Substitutions in an antibody Fv against bacterial thioredoxin

The target is a bacterial thioredoxin: MNKSFEDLIRESEQPVLVDFWAEWCGACRMMYPVIRQIAATYKGRLITIKINVDRKPVIATQYQIAGIPTVMLFHRGKVMMRLSGVRSFDALRRELEKHLPLSSV

The starting Fv, with heavy and light chains each numbered sequentially: VH: QVQLVQSGAEVKKPGASVKLSCKASGYTVTSGVDHWVRQAPGQSLEWLGWITMDYDKTQYSQKFQDRVTITRDTSARTSYMELSSLRSGDTAVYFCARREPDDPDNTIAYWGKGTLVTVSS VL: DIQMTQSPDSLAVSLGERATINCKSSQSLSLEDTGMNDLAWYQQKPGQPPKVLIYWGSNRASGVPDRFSASGSGTDFTLTISSLQAADVAVYYCHQDLTHPPTFGQGTKVEIK

Every structure and effect described here is a computed prediction rather than a measurement.

Carrying heavy N106W, the modelled complex appears far less stable than the baseline, which at this point is the starting design. Heavy Asn106, in CDR-H3, hydrogen bonds to target Arg29. The variant gives no reliable bound structure, so its contacts are unknown, but a bulky indole plausibly does not fit where the small amide meets this helix. Asn106 stays.

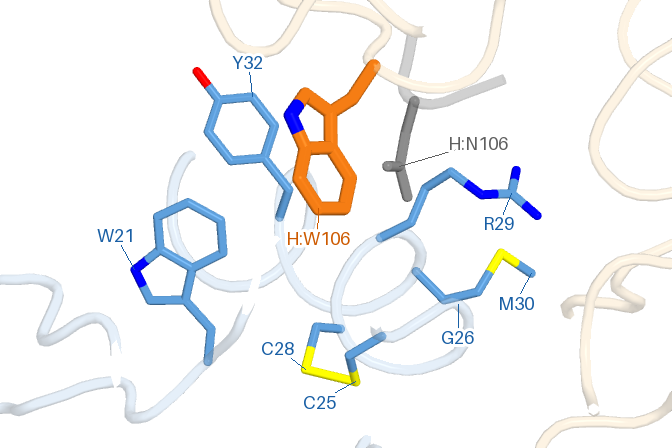
Heavy N106W near target Gly26, Arg29 and Met30, with the old side chain in gray, the new one in orange and target residues in blue. Throughout, dashed lines are the polar contacts of just the one model drawn; the description keeps to bonds found in a majority of the models.

If you make light D38Q, predicted binding stays put. Light Asp38, in CDR-L1, has no consistent contact with the target, while the longer glutamine reaches target Met30. The added contact brings no evident benefit, and the baseline keeps aspartate.

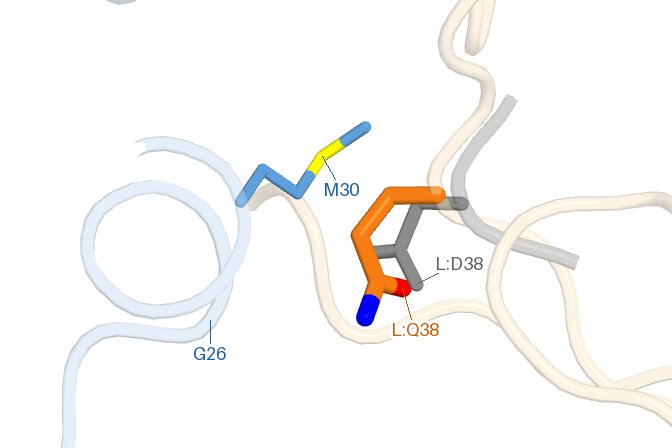
Light D38Q with target Gly26 and Met30.

The annotation for heavy Y55T, heavy K57L and light T34W together is strongly affinity-reducing, as predicted. In baseline CDR-H2, Tyr55 lies against target Glu23 and Asp54 and hydrogen bonds to both, and Lys57 forms a salt bridge with that same aspartate. Light Thr34, in CDR-L1, rests on target Val86 and Ser88. The variant cannot be placed on the target with confidence. Losing the ring and the positive charge could undo the hold on the acidic residues, and tryptophan could crowd the other loop, but the causes cannot be separated. All three are dropped.

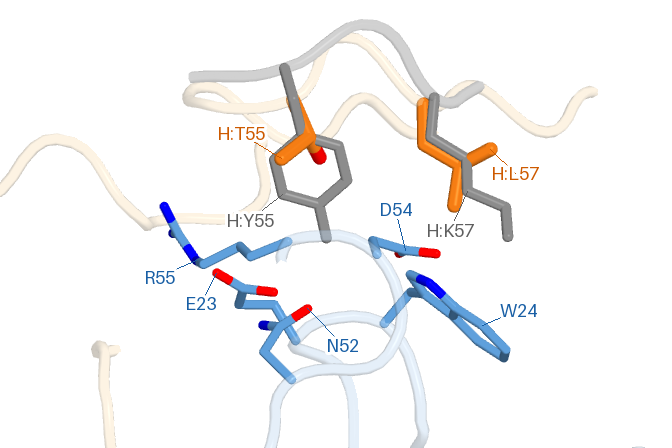
Heavy Y55T and K57L, laid onto the baseline pose, with target Glu23, Trp24, Asp54 and Arg55.

With light L31F, the modelled complex appears about as stable as the baseline. Light Leu31, in CDR-L1, contacts target Val86, and phenylalanine extends that contact to Ala27 and Met30. This nonpolar patch seems to accept either side chain without rewarding the larger one. Leucine is retained.

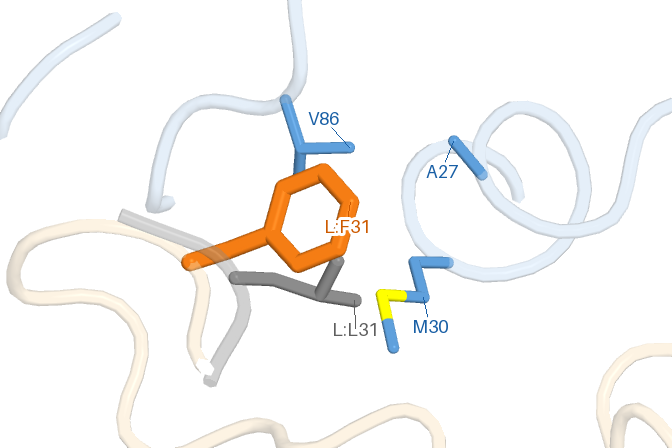
Light L31F with target Ala27, Met30 and Val86.

If you make heavy R99K, predicted binding goes up. Heavy Arg99, in CDR-H3, presses against target Arg29, putting two positive charges together. Lysine only grazes that residue, and the backbone of heavy Asp103 gains a hydrogen bond to it, although heavy Tyr55 loses its bond to target Glu23. The smaller cation probably eases crowding and repulsion around Arg29. This variant becomes the baseline.

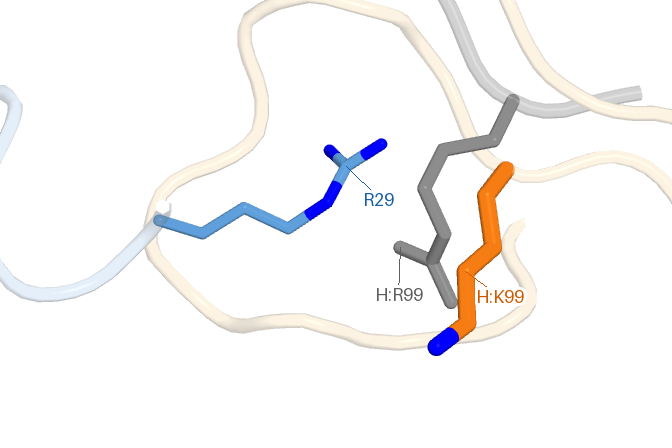
Heavy R99K with target Arg29.

Heavy P104G is predicted to be affinity-reducing. Heavy Pro104, in CDR-H3, sits against target Pro33, whereas glycine makes only glancing contact with Arg29 and Tyr32. Hydrogen bonds appear from heavy Tyr55 to target Glu23 and from light Asp33 to target Ser88, but they do not compensate. Proline likely supplies both a nonpolar surface and loop rigidity, and it stays.

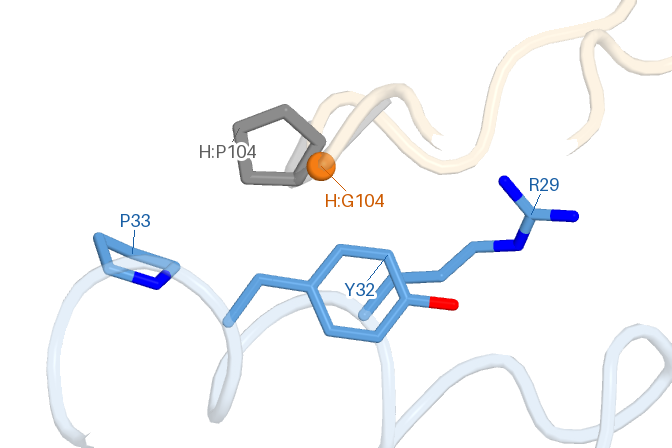
Heavy P104G with target Arg29, Tyr32 and Pro33.

Carrying heavy S31G, heavy D102A and light L31S, the modelled complex appears far less stable than the baseline. Beforehand, heavy Ser31 in CDR-H1 brushes target Glu23, heavy Asp102 in CDR-H3 brushes Arg29 and Tyr32, and light Leu31 lies against Met30. No dependable bound structure emerges for the variant. Leucine has the firmest contact to lose, but altered loop flexibility or charge could matter too, so no single substitution can be blamed. None is kept.

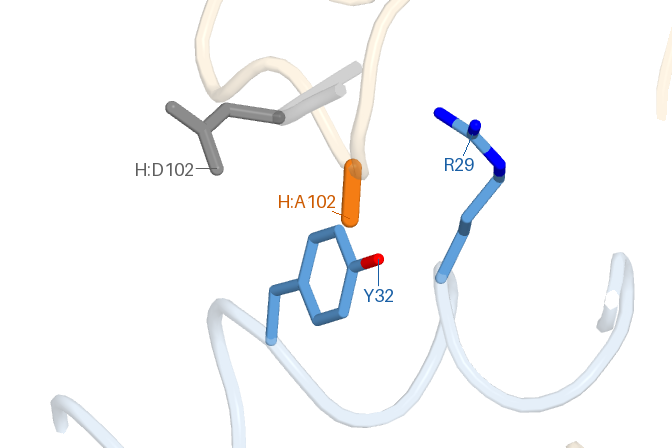
Heavy D102A, laid onto the baseline pose, with target Arg29 and Tyr32.

If you make heavy Y55W, predicted binding goes down sharply. Tyr55 now lies against target Glu23, Asp54 and Arg55, hydrogen bonding to the aspartate. Tryptophan still touches Asp54 and Arg55 but bonds to Glu23 instead. Heavy Lys57 loses its salt bridge, and light His100 trades its hydrogen bond with the backbone of target Trp24 for packing against that residue. The larger ring seems to disturb the surrounding polar contacts, so tyrosine remains.

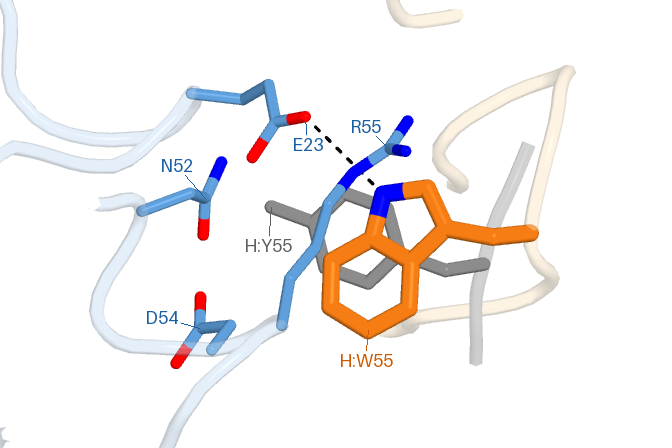
Heavy Y55W with target Glu23, Asn52, Asp54 and Arg55.

The predicted annotation for light M36K is affinity-enhancing. At this CDR-L1 position, both methionine and lysine lie against target Met30, and the variant adds packing between light His100 and target Trp24. Lysine may preserve the nonpolar contact through its methylenes while leaving its charge in solvent, though the contacts only partly explain the gain. Lys36 joins Lys99 in the baseline.

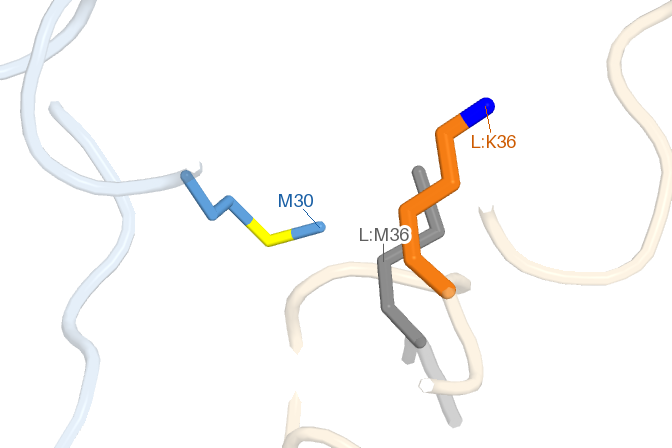
Light M36K with target Met30.

With light K36R, the modelled complex appears much less stable than the baseline. Arginine also contacts target Met30, but the packing of light His100 on Trp24 disappears, while hydrogen bonds form from heavy Tyr55 to Glu23 and from light Asp33 to Ser88. Positive charge alone therefore does not explain the preference for lysine. The broad guanidinium may shift how the light chain sits. Lys36 stays.

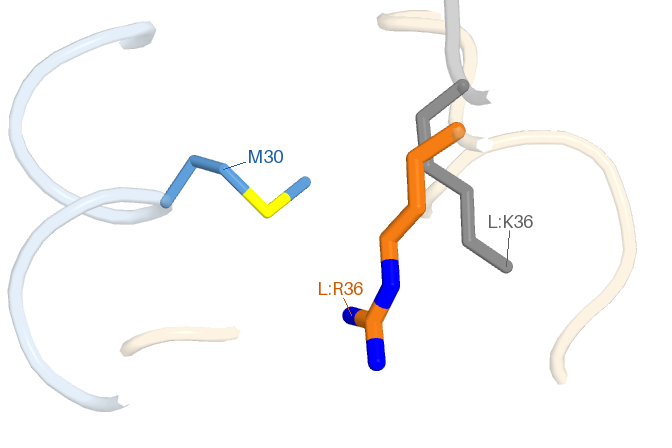
Light K36R with target Met30.

If you make light D38Q on the present baseline, predicted binding falls steeply. Light Asp38 skims target Gly26 and Ala27, and glutamine holds no consistent contact. Heavy Asp103 loses its backbone bond to Arg29 and light Thr34 leaves Met30, although heavy Tyr55 regains its bond to Glu23. The same substitution is neutral in the starting design, so the aspartate may have come to support the loops around the two new lysines. It is retained.

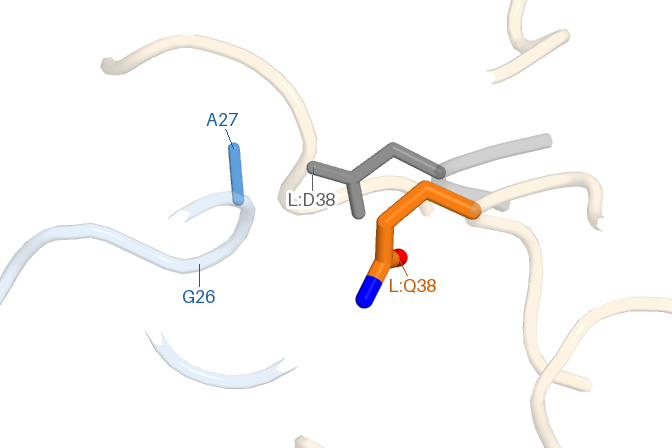
Light D38Q with target Gly26 and Ala27.

Together, heavy V33L, light E32G and light H100Y are predicted to be affinity-enhancing. In CDR-H1, Val33 contacts target Glu23, and leucine reaches Trp24 as well. In CDR-L1, glutamate and glycine alike make only faint contact with target Val86. In CDR-L3, tyrosine preserves both the packing of histidine on Trp24 and its hydrogen bond to that backbone. Elsewhere, light Leu31 gains Ala27, heavy Tyr55 switches its hydrogen bond from Asp54 to Glu23, and heavy Lys99 comes close to the like-charged Arg29. Fuller enclosure of Trp24 is a plausible reason for the gain, but no substitution is tested alone. All three enter the baseline.

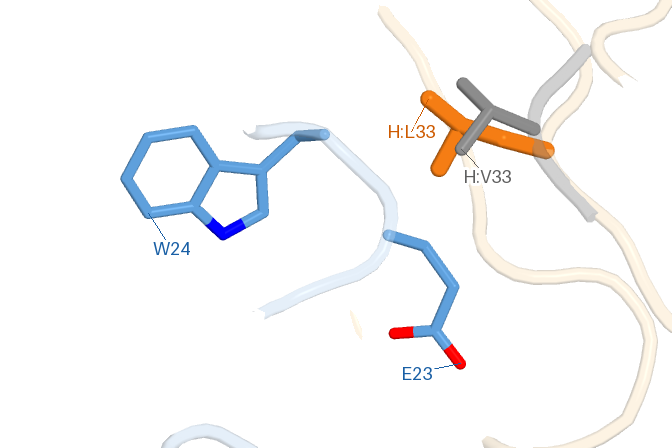
Heavy V33L with target Glu23 and Trp24.

Carrying light D97H, the modelled complex appears less stable than the baseline. Light Asp97, in CDR-L3, forms a salt bridge with target Arg29 in the starting design but now only grazes Gly26. Histidine has no lasting contact, and heavy Tyr55 recovers its bond to Asp54. These small changes do not explain the loss, though a negative charge may still help near Arg29. Aspartate stays.

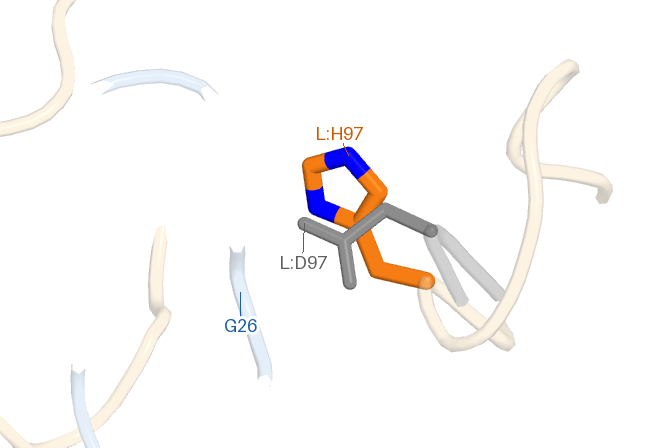
Light D97H with target Gly26.

If you make heavy D102E, predicted binding holds about level. Asp102 lightly touches target Arg29 and Tyr32, while the longer glutamate reaches Trp21 and forms a salt bridge with Lys50. The backbone of heavy Pro101 also bonds to Arg29. The cost of desolvating and ordering a flexible side chain may cancel these additions. The baseline is unchanged.

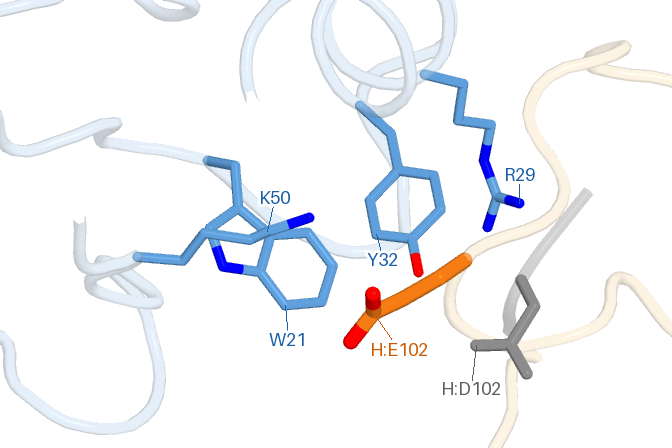
Heavy D102E with target Trp21, Arg29, Tyr32 and Lys50.

The predicted annotation for heavy S31E is affinity-neutral. Heavy Ser31 has no regular target contact in this baseline, and glutamate just reaches target Arg55 without forming a salt bridge. The opposite charges probably meet too loosely to matter, and serine is kept.

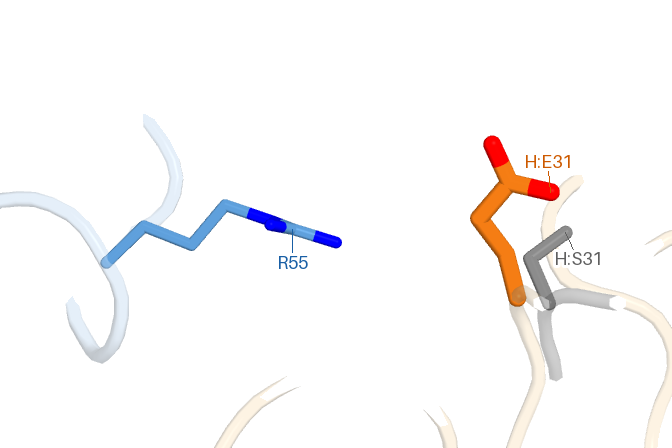
Heavy S31E with target Arg55.

The best design overall carries heavy V33L and R99K with light E32G, M36K and H100Y. Its interface is modelled with confidence, and it is predicted to bind far better than the start.

Its sequence is: VH: QVQLVQSGAEVKKPGASVKLSCKASGYTVTSGLDHWVRQAPGQSLEWLGWITMDYDKTQYSQKFQDRVTITRDTSARTSYMELSSLRSGDTAVYFCARKEPDDPDNTIAYWGKGTLVTVSS VL: DIQMTQSPDSLAVSLGERATINCKSSQSLSLGDTGKNDLAWYQQKPGQPPKVLIYWGSNRASGVPDRFSASGSGTDFTLTISSLQAADVAVYYCHQDLTYPPTFGQGTKVEIK

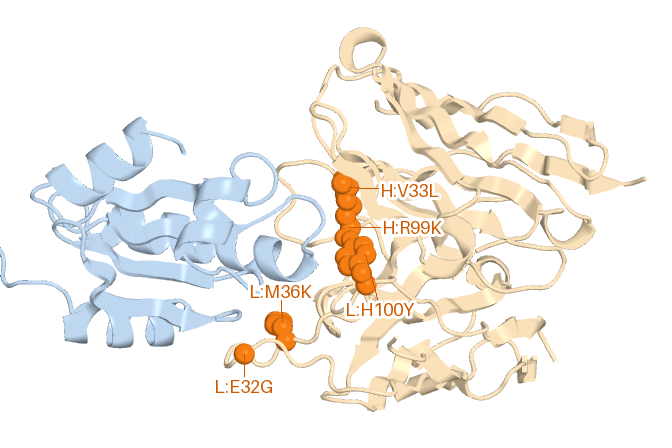
The whole final complex, with the target in pale blue, the binder in pale orange and side chains that differ from the start as orange spheres.

The predictions favor a binder that surrounds target Trp24 with nonpolar and aromatic side chains, here heavy Leu33, heavy Trp50 and light Tyr100, which also bonds to its backbone. The neighboring charged patch suits heavy Tyr55, with Lys57 paired to target Asp54 and heavy Asp54 paired to target Arg55. Target Arg29 takes backbone hydrogen bonds from heavy Glu100 and Asp103, with compact Asn106 beside it, lysine preferred to arginine at heavy 99, and Pro104 against target Tyr32. Target Met30 is covered by light Leu31, Thr34, Lys36 and Trp56, while light Asp33 bonds to target Ser88.

The predictions argue against tryptophan at heavy 55 or 106, glycine at heavy 104, arginine at light 36, and replacing light Asp38 with glutamine or Asp97 with histidine in the improved design, despite their faint direct contacts. Extra contacts from light Phe31, heavy Glu102 or heavy Glu31 bring no predicted gain.